Interviewer: The target is a nucleotide-binding protein from Rhizobiaceae, possibly just one domain of it.

Target sequence: MDSIVKAAEPPRSAAPADGIRLEASRDKESGKGVFPRIRASSPVADRYEPIMLSPEATIYSFTVIHPNPKSGLKPFALVYADFAEDVRVFGRLALAEGERPRIGAPVRVTTAPDATDVNKDYLFVVAEENVQ

Starting minibinder sequence: EITIKLSGGLKIEFNDNHKSPEEALDMLKKYLAQELKREKDPEDKKKFKKLFEEAIKELEKFVKEQKEKEKQ

This is the structural model for those sequences.
Amino acid sequence: MDSIVKAAEPPRSAAPADGIRLEASRDKESGKGVFPRIRASSPVADRYEPIMLSPEATIYSFTVIHPNPKSGLKPFALVYADFAEDVRVFGRLALAEGERPRIGAPVRVTTAPDATDVNKDYLFVVAEENVQ
Amino acid sequence: EITIKLSGGLKIEFNDNHKSPEEALDMLKKYLAQELKREKDPEDKKKFKKLFEEAIKELEKFVKEQKEKEKQ
């Protein structure tokens, strides 16, 4: 199925202040974070405190995947991204044409509008801080 | 920057300054696991799995050969 039936293109009057946030947990004893959030049904749930991760992170490391050109698929990156809450998250980074990832670069969390579980259907994109 | 060409025309590219190919291998394994959980179409799941398992196998061989050279 072609995805040319596009997401809404028109700019919104204001972006949400919080953006899309991943959900993690913090070990109450060690202070270490874990992604994704520990489920309330877990036998160890009492040991953890749920936390919301910052909407932006920084690239710790990356690998660029170049699919076979005959496939028509564009290159993309796989990254480990570091959040301010001291949580490292693995994910896919969408790349614009000719864009290359850079260690230390800011990324933003996004997802499809119809996603039902942000912790499973998230995607990283380069943060828009200095687009011109 | 190091580029590894794999079968089927797939290429992977990583920065040689931050990690060895072991991290690229780790990332491919995590990606495959995530995509297998997300993909619901059994035929697409089979094609995707086959492609990436082959890529992982080739990258494992590359990592193993590099480790042997470092021991010499």
């Amino acid at each position: 199925m072609d995805s040319i039936v596009k997401a809404a293109e028109p700019p919104r009057s204001a972006a949400p202040a919080d953006g899309i946030r991943l959900e993690a947990s913090r070990d109450k004893e060690s202070g270490k974070g874990v992604f994704p959030r520990i489920r309330a049904s877990s036998p160890v749930a009492d040991r953890y405190e749920p936390i919301m991760l910052s909407p932006e992170a920084t690239i710790y490391s990356f690998t660029v995947i170049h699919p076979n050109p005959k496939s028509g698929l564009k290159p993309f990156a796989l990254v480990y991204a570091d959040f301010a809450e001291d949580v490292r998250v693995f994910g896919r980074l969408a790349l614009a044409e000719g864009e290359r990832p850079r260690i230390g670069a800011p990324v933003r969390v996004t997802t499809a509008p119809d996603a039902t579980d942000v912790n499973k259907d998230y995607l990283f994109v380069v943060a828009e801080e200095n687009v011109q | 920057e190091i580029t590894i060409k794999l079968s089927g025309g797939l290429k992977i590219e990583f920065n040689d300054n931050h990690k060895s190919p072991e991290e690229a291998l780790d990332m491919l394994k995590k990606y495959l696991a995530q995509e297998l959980k997300r993909e619901k179409d059994p035929e697409d799941k089979k094609k995707f799995k086959k492609l990436f398992e082959e890529a992982i196998k080739e990258l494992e061989k590359f990592v193993k050969e590099q480790k042997e050279k470092e021991k010499q």

How does the starting design sit?

Designer: Its second strand pairs with a target strand, binder Lys11 and Glu13 making backbone hydrogen bonds to target His66 and Val64. Its first helix lies across the target's sheet, with binder Met27, Lys30, Tyr31 and Gln34 gathered around target Phe90. All structures and binding effects here come from evaluating computer models, not from measurement.

Interviewer: Taking the best design so far as the reference, what is expected of Tyr31→Leu?

Designer: Binding is likely impaired. In the binder's first helix, Tyr31 rests against target Phe76, Leu78 and Phe90. Leucine keeps the first two but loses Phe90, suggesting that this hydrophobic patch favors the ring's longer reach.

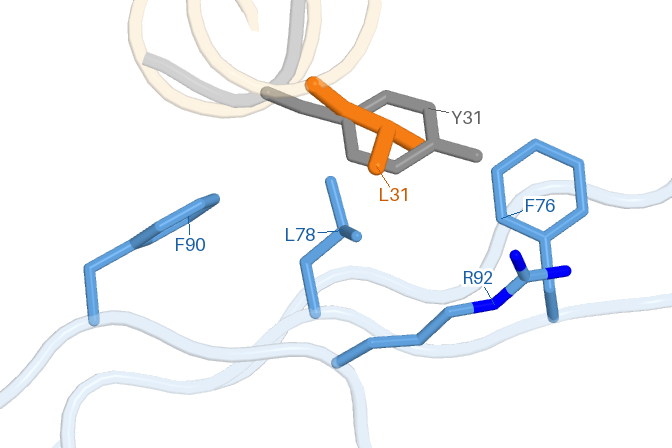
Tyr31→Leu beside target Phe76, Leu78 and Phe90, with the old side chain gray, the new one orange and target residues blue. Each close-up shows one of several predicted models, with close polar atoms joined by dashes; some don't hold up in repeat predictions, and the text doesn't count them.

Interviewer: True or false: Lys11→Arg + His18→Phe changes binding very little.

Designer: False; predicted binding deteriorates sharply. Arginine adds a hydrogen bond to target His66. Loop residue 18 leaves target Ile103 for Ser61, Phe62 and Thr63, while the binder's helix loses contacts with Ser61 and Thr63.

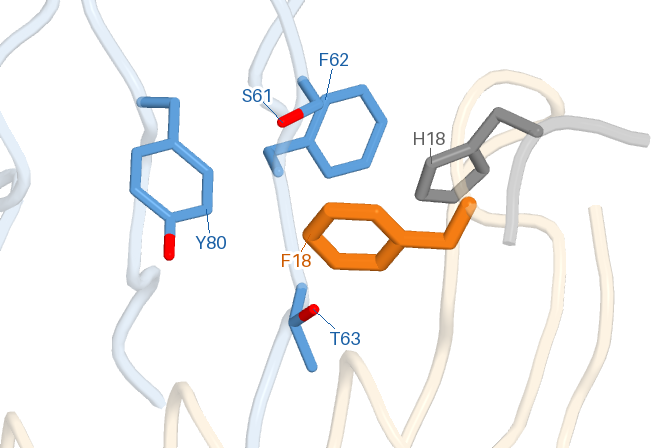
His18→Phe near target Ser61, Phe62 and Thr63, with the old binder overlaid on the new pose.

Interviewer: Is His18→Phe alone an improvement?

Designer: No, a large predicted regression, so it needs no help from Arg11. The ring settles in the same place, and binder Glu23, Ala24 and Met27 again lose contacts there. It probably competes with the helix for that surface.

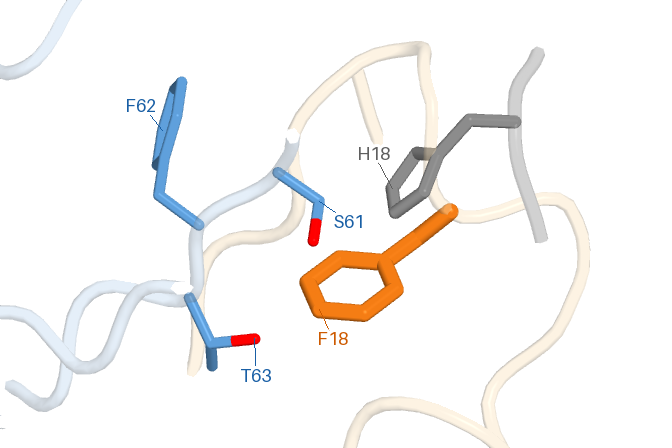
His18→Phe by target Ser61, Phe62 and Thr63, with the old binder superimposed on the new pose.

Interviewer: What is the outlook for Lys11→His + Tyr31→Glu?

Designer: Likely weaker than the reference. Histidine preserves the strand's contacts with target His66. Glutamate gains a salt bridge to target Arg92 but gives up Phe76. Charge may be a poor substitute for aromatic packing, though the mutations aren't separated.

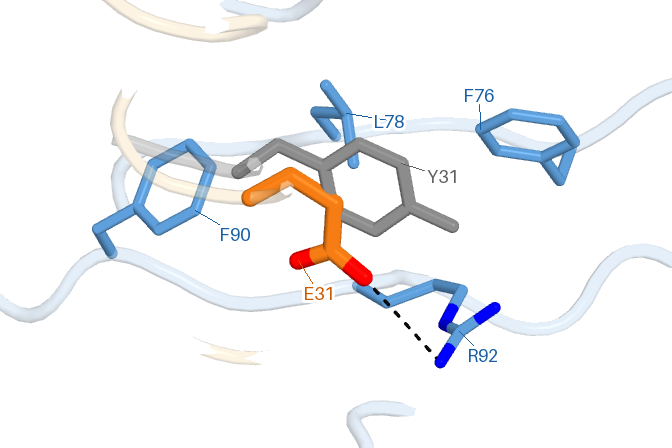
Tyr31→Glu among target Phe76, Leu78, Phe90 and Arg92.

Interviewer: True or false: Asn15→Glu makes little difference.

Designer: True, as modelled. Asn15, in a binder loop, only grazes target Phe62, while glutamate lies against Phe62 and Ile103. The added contact brings no evident gain, so the reference stays.

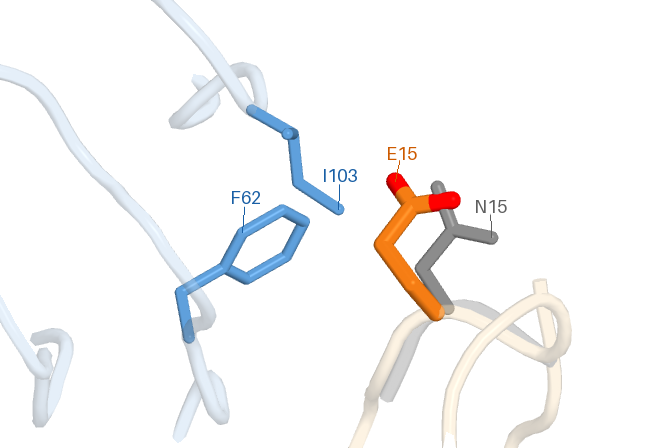
Asn15→Glu next to target Phe62 and Ile103.

Interviewer: Does Tyr31→Leu + Gln34→Phe improve binding?

Designer: No, it is predicted to be far worse. Both original helix residues touch target Phe90, and this variant can't be placed reliably. Leu31 alone costs less, so the bulky Phe34 may compound the damage.

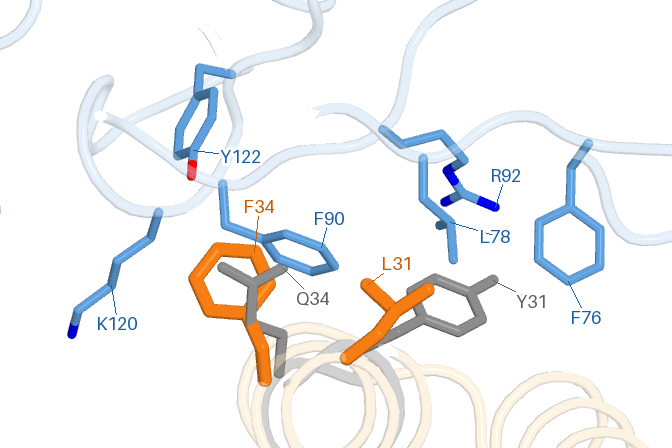
Tyr31→Leu + Gln34→Phe with target Phe76, Leu78, Phe90 and Tyr122.

Interviewer: What do you expect from Leu10→Gln?

Designer: Severely impaired binding, by prediction. Leu10, on the binder's pairing strand, only brushes target Ile65 through Asn68, yet glutamine leaves no dependable pose. A hydrophobic side chain may be needed to support the strand itself.

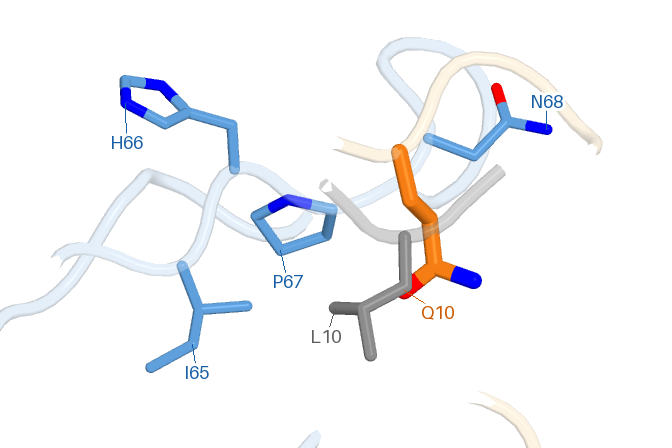
Leu10→Gln alongside target Ile65, His66, Pro67 and Asn68.

Interviewer: True or false: Met27→Thr has little effect.

Designer: False; computed binding falls steeply. From the binder's helix, Met27 spreads across target Ser61, Phe62, Thr63, Leu78, Val79, Tyr80 and Phe90. Threonine, short and branched, scarcely reaches Tyr80, which presumably leaves this central site unfilled.

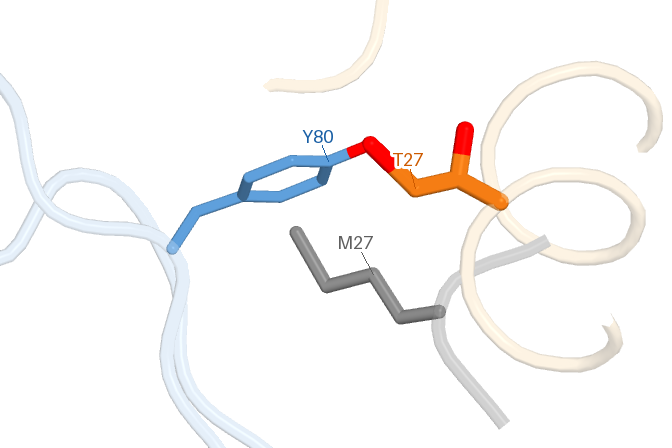
Met27→Thr near target Tyr80, with the old binder overlaid on the new pose.

Interviewer: Is Met27→Lys an improvement?

Designer: No, a major predicted regression. Lysine reaches target Leu78, Tyr80 and Phe90 and hydrogen-bonds to Ser61 and Thr63, but loses Phe62 and Val79. Length seems insufficient when it brings a charge into a largely hydrophobic site.

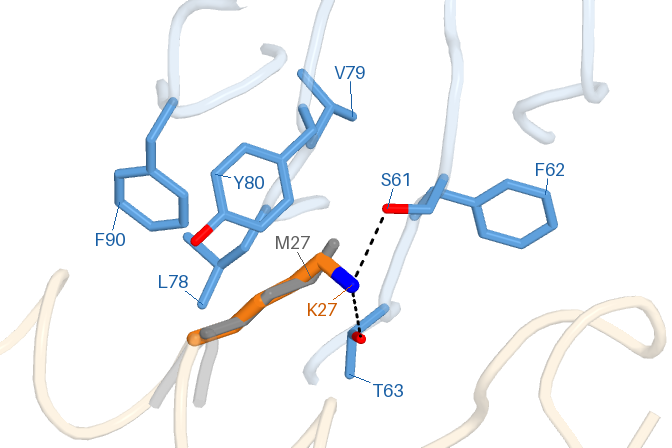
Met27→Lys among target Ser61, Thr63, Leu78, Tyr80 and Phe90.

Interviewer: How should Gly9→Ser + Lys11→His fare?

Designer: Binding is likely reduced. Gly9 skims the target from His66 to Pro69; serine gains a backbone hydrogen bond to Asn68, and histidine keeps the pairing with His66. Binder Ala24 loses target Thr63, but the contacts don't clearly explain the decline.

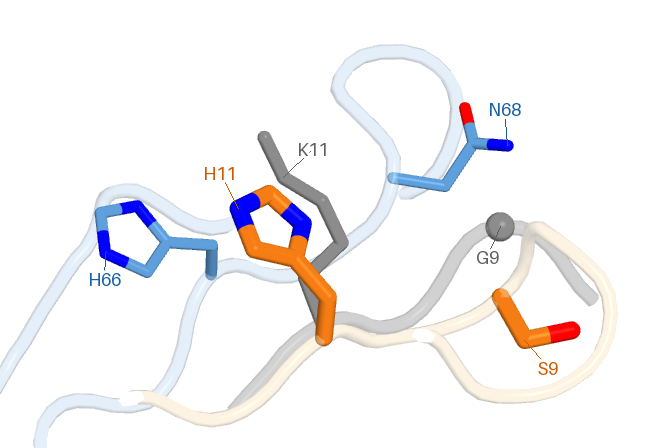
Gly9→Ser + Lys11→His opposite target His66 and Asn68.

Interviewer: True or false: Asp26→Tyr + Met27→Gln leaves binding much the same.

Designer: False; it deteriorates badly in the prediction, with no trustworthy pose. The pair removes Asp26's hydrogen bond to target Tyr80 and makes position 27 polar. The latter fits the threonine and lysine results, but either mutation could contribute.

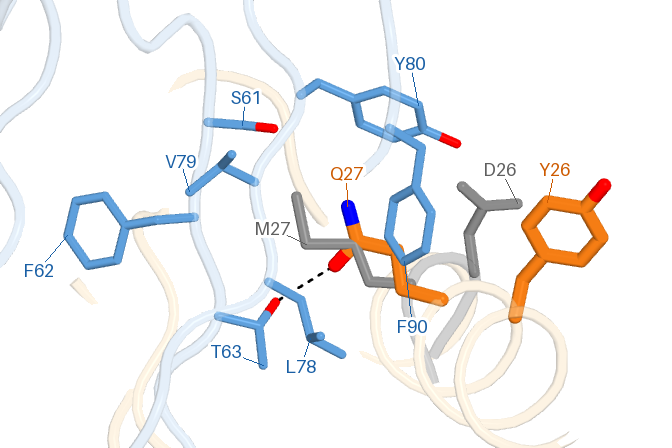
Asp26→Tyr + Met27→Gln with target Phe62, Leu78, Tyr80 and Phe90.

Interviewer: Does Glu1→Trp + Met27→Lys improve on the reference?

Designer: No, a predicted regression, though milder than Lys27 alone. At the binder's N-terminus, tryptophan trades a salt bridge with target Arg100 for packing against Phe62, Val64 and Arg100. That may partly offset the lysine, which here retains Phe62.

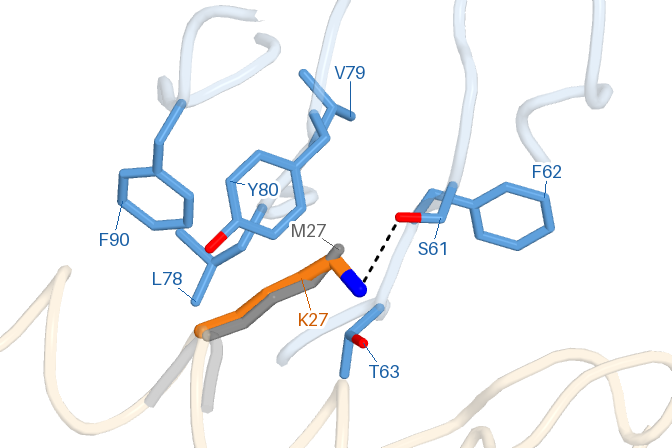
Met27→Lys beside target Ser61, Phe62, Leu78, Tyr80 and Phe90.

Interviewer: What is predicted for Lys11→Glu + Lys30→Ser?

Designer: Likely weaker binding. Glutamate keeps the backbone bond to target His66 but no longer leans against it. Serine retains target Phe90 but loses Tyr80, as does binder Asp26. Both lysines may serve through their long hydrocarbon stems.

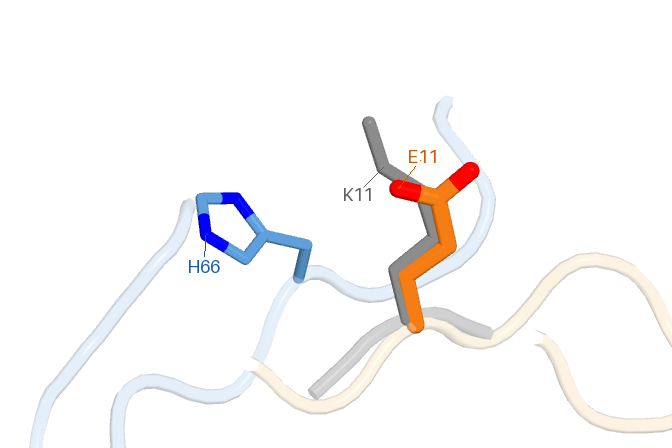
Lys11→Glu across from target His66.

Interviewer: True or false: Ile12→Phe + Asn15→Thr hardly alters binding.

Designer: False; modelled binding worsens. On the binder's strand, phenylalanine extends from target Ile65 to Thr63, while threonine adds a backbone bond to Phe62. Binder Ala24 loses Thr63 and Met27 loses Ser61, so the new residues may crowd the helix.

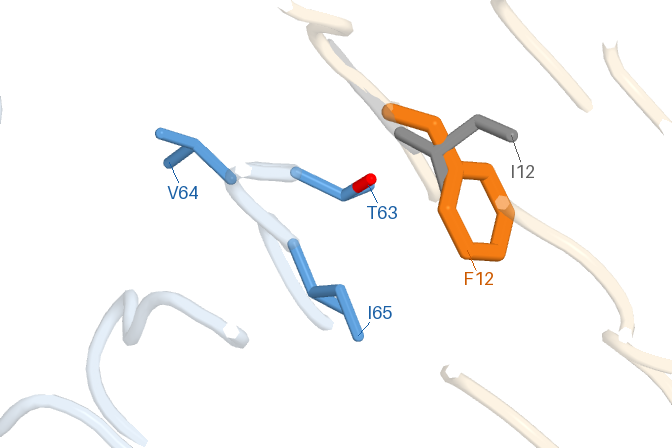
Ile12→Phe against target Thr63, Val64 and Ile65.

Interviewer: Is Gly8→Ala + Leu10→Met an improvement?

Designer: Yes, a predicted improvement, and it becomes the reference. Alanine keeps the binder loop's backbone hydrogen bond to target Asn68. Methionine, flexible and still hydrophobic, settles against target Ile65, which leucine only brushed. That packing could explain the gain, but neither mutation appears alone.

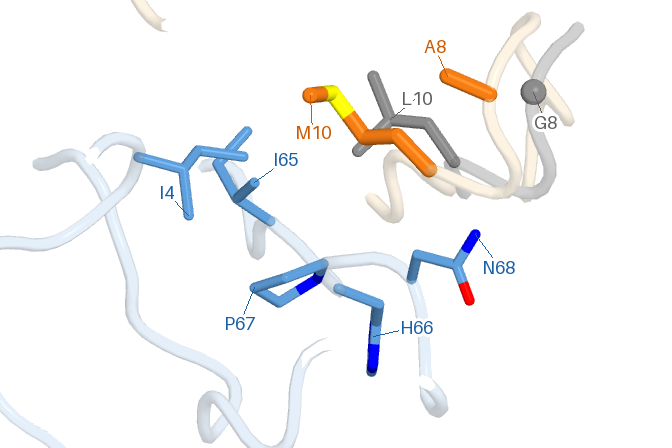
Gly8→Ala + Leu10→Met near target Ile65, His66, Pro67 and Asn68.

Interviewer: What is expected of Phe14→Tyr on that background?

Designer: Binding is likely comparable, and the reference stays. Either ring on the binder's strand only grazes target Phe62 and Thr63, so the hydroxyl seems to offer little. Binder Ala24's contact with Thr63 and Lys30's hydrogen bond to target Tyr80 disappear without evident cost.

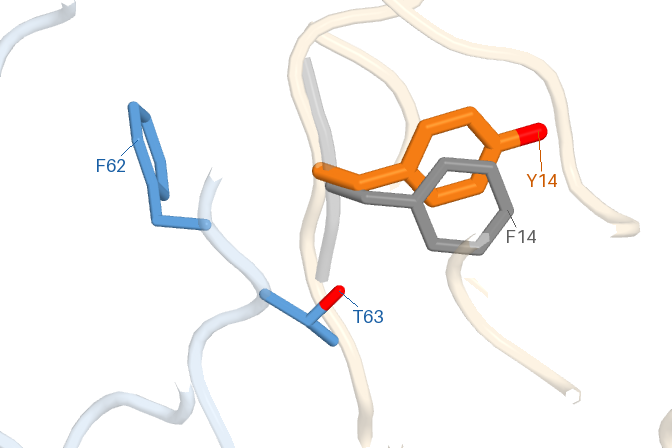
Phe14→Tyr by target Phe62 and Thr63.

Interviewer: True or false: Gly9→Ile + Lys47→Arg changes little.

Designer: False; predicted binding drops heavily. Position 47, in the binder's second helix, makes no lasting target contact either way. Isoleucine gains a backbone bond to target Asn68, as serine does, so contacts don't explain the loss. Glycine's small size or flexibility may matter where the strand begins.

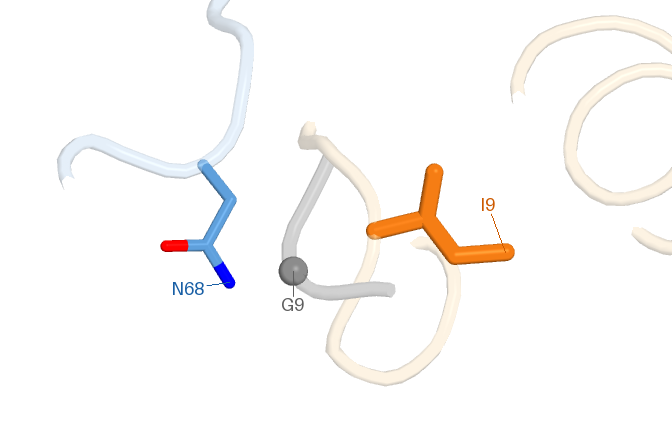
Gly9→Ile next to target Asn68.

Interviewer: Does Ile12→Leu improve binding?

Designer: Yes, in the prediction, and it is carried forward. Isoleucine rests against target Ile65, whereas leucine touches Val64 and Ile65 only lightly, so extra contact isn't the explanation. Moving the side chain's branch away from the backbone may let strand and helix fit more comfortably.

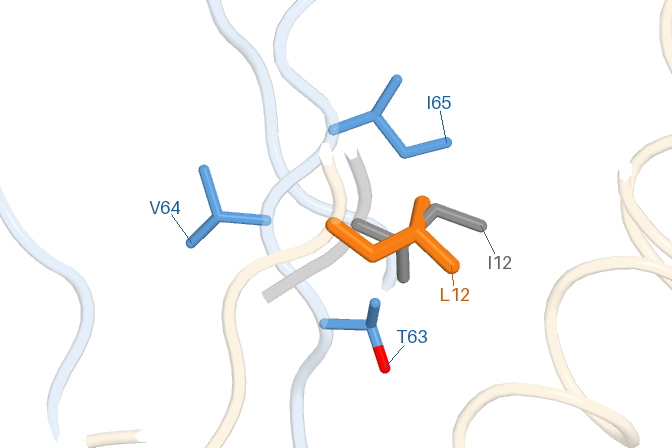
Ile12→Leu beside target Thr63, Val64 and Ile65.

Interviewer: What is the expected outcome of Lys19→Glu?

Designer: Likely impaired binding. Lys19, at the start of the binder's first helix, has no persistent target contact. Glutamate meets target Ser61 and Phe62 and hydrogen-bonds to the latter's backbone, but binder Arg38 loses its salt bridge to target Asp121. Gaining at one end of the helix may disturb the other.

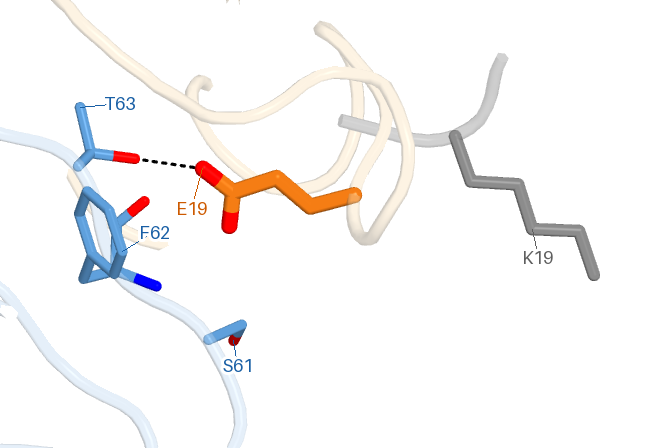
Lys19→Glu near target Ser61, Phe62 and Thr63, with the old binder overlaid on the new pose.

Interviewer: Which design comes out best overall?

Designer: The one carrying Gly8→Ala + Leu10→Met + Ile12→Leu. Its predicted binding is far better than the starting design's, and its interface is modelled with confidence.

Final sequence: EITIKLSAGMKLEFNDNHKSPEEALDMLKKYLAQELKREKDPEDKKKFKKLFEEAIKELEKFVKEQKEKEKQ

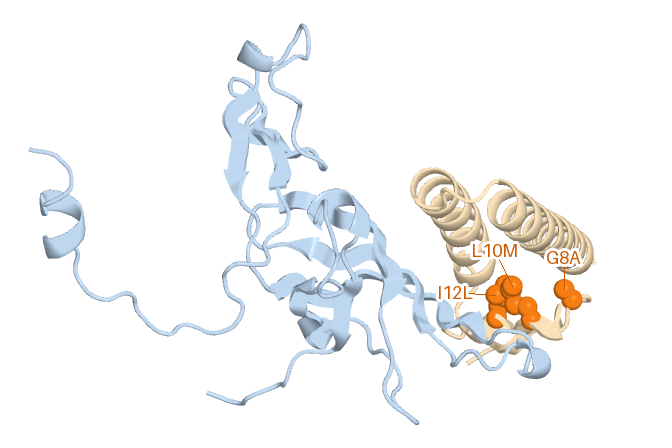
The whole final complex, with the target pale blue, the binder pale orange and side chains that differ from the start as orange spheres.

Interviewer: What does this target want from a binder?

Designer: The predictions favor a paired strand alongside a helix that covers the hydrophobic sheet. On the strand, keep the backbone bonds from binder positions 11 and 13 to target His66 and Val64. The best design has methionine at 10 against target Ile65, leucine at 12, alanine at 8 and glycine at 9, with Glu1 and Glu13 forming salt bridges to target Arg100.

On the helix, they favor a long, uncharged, hydrophobic side chain at 27, namely methionine, and tyrosine at 31 over target Phe76, Leu78 and Phe90. Around these, binder Asp26 and Lys30 engage target Tyr80, Gln34 hydrogen-bonds to target Tyr122, and Arg38 pairs with target Asp121.

They disfavor polar residues at binder positions 10 and 27, smaller side chains at 31, phenylalanine at 18, glutamate at 19 and, less certainly, replacing Gly9. New contacts around target Ser61 to Thr63 deserve particular caution, since they often come as the helix loses its own.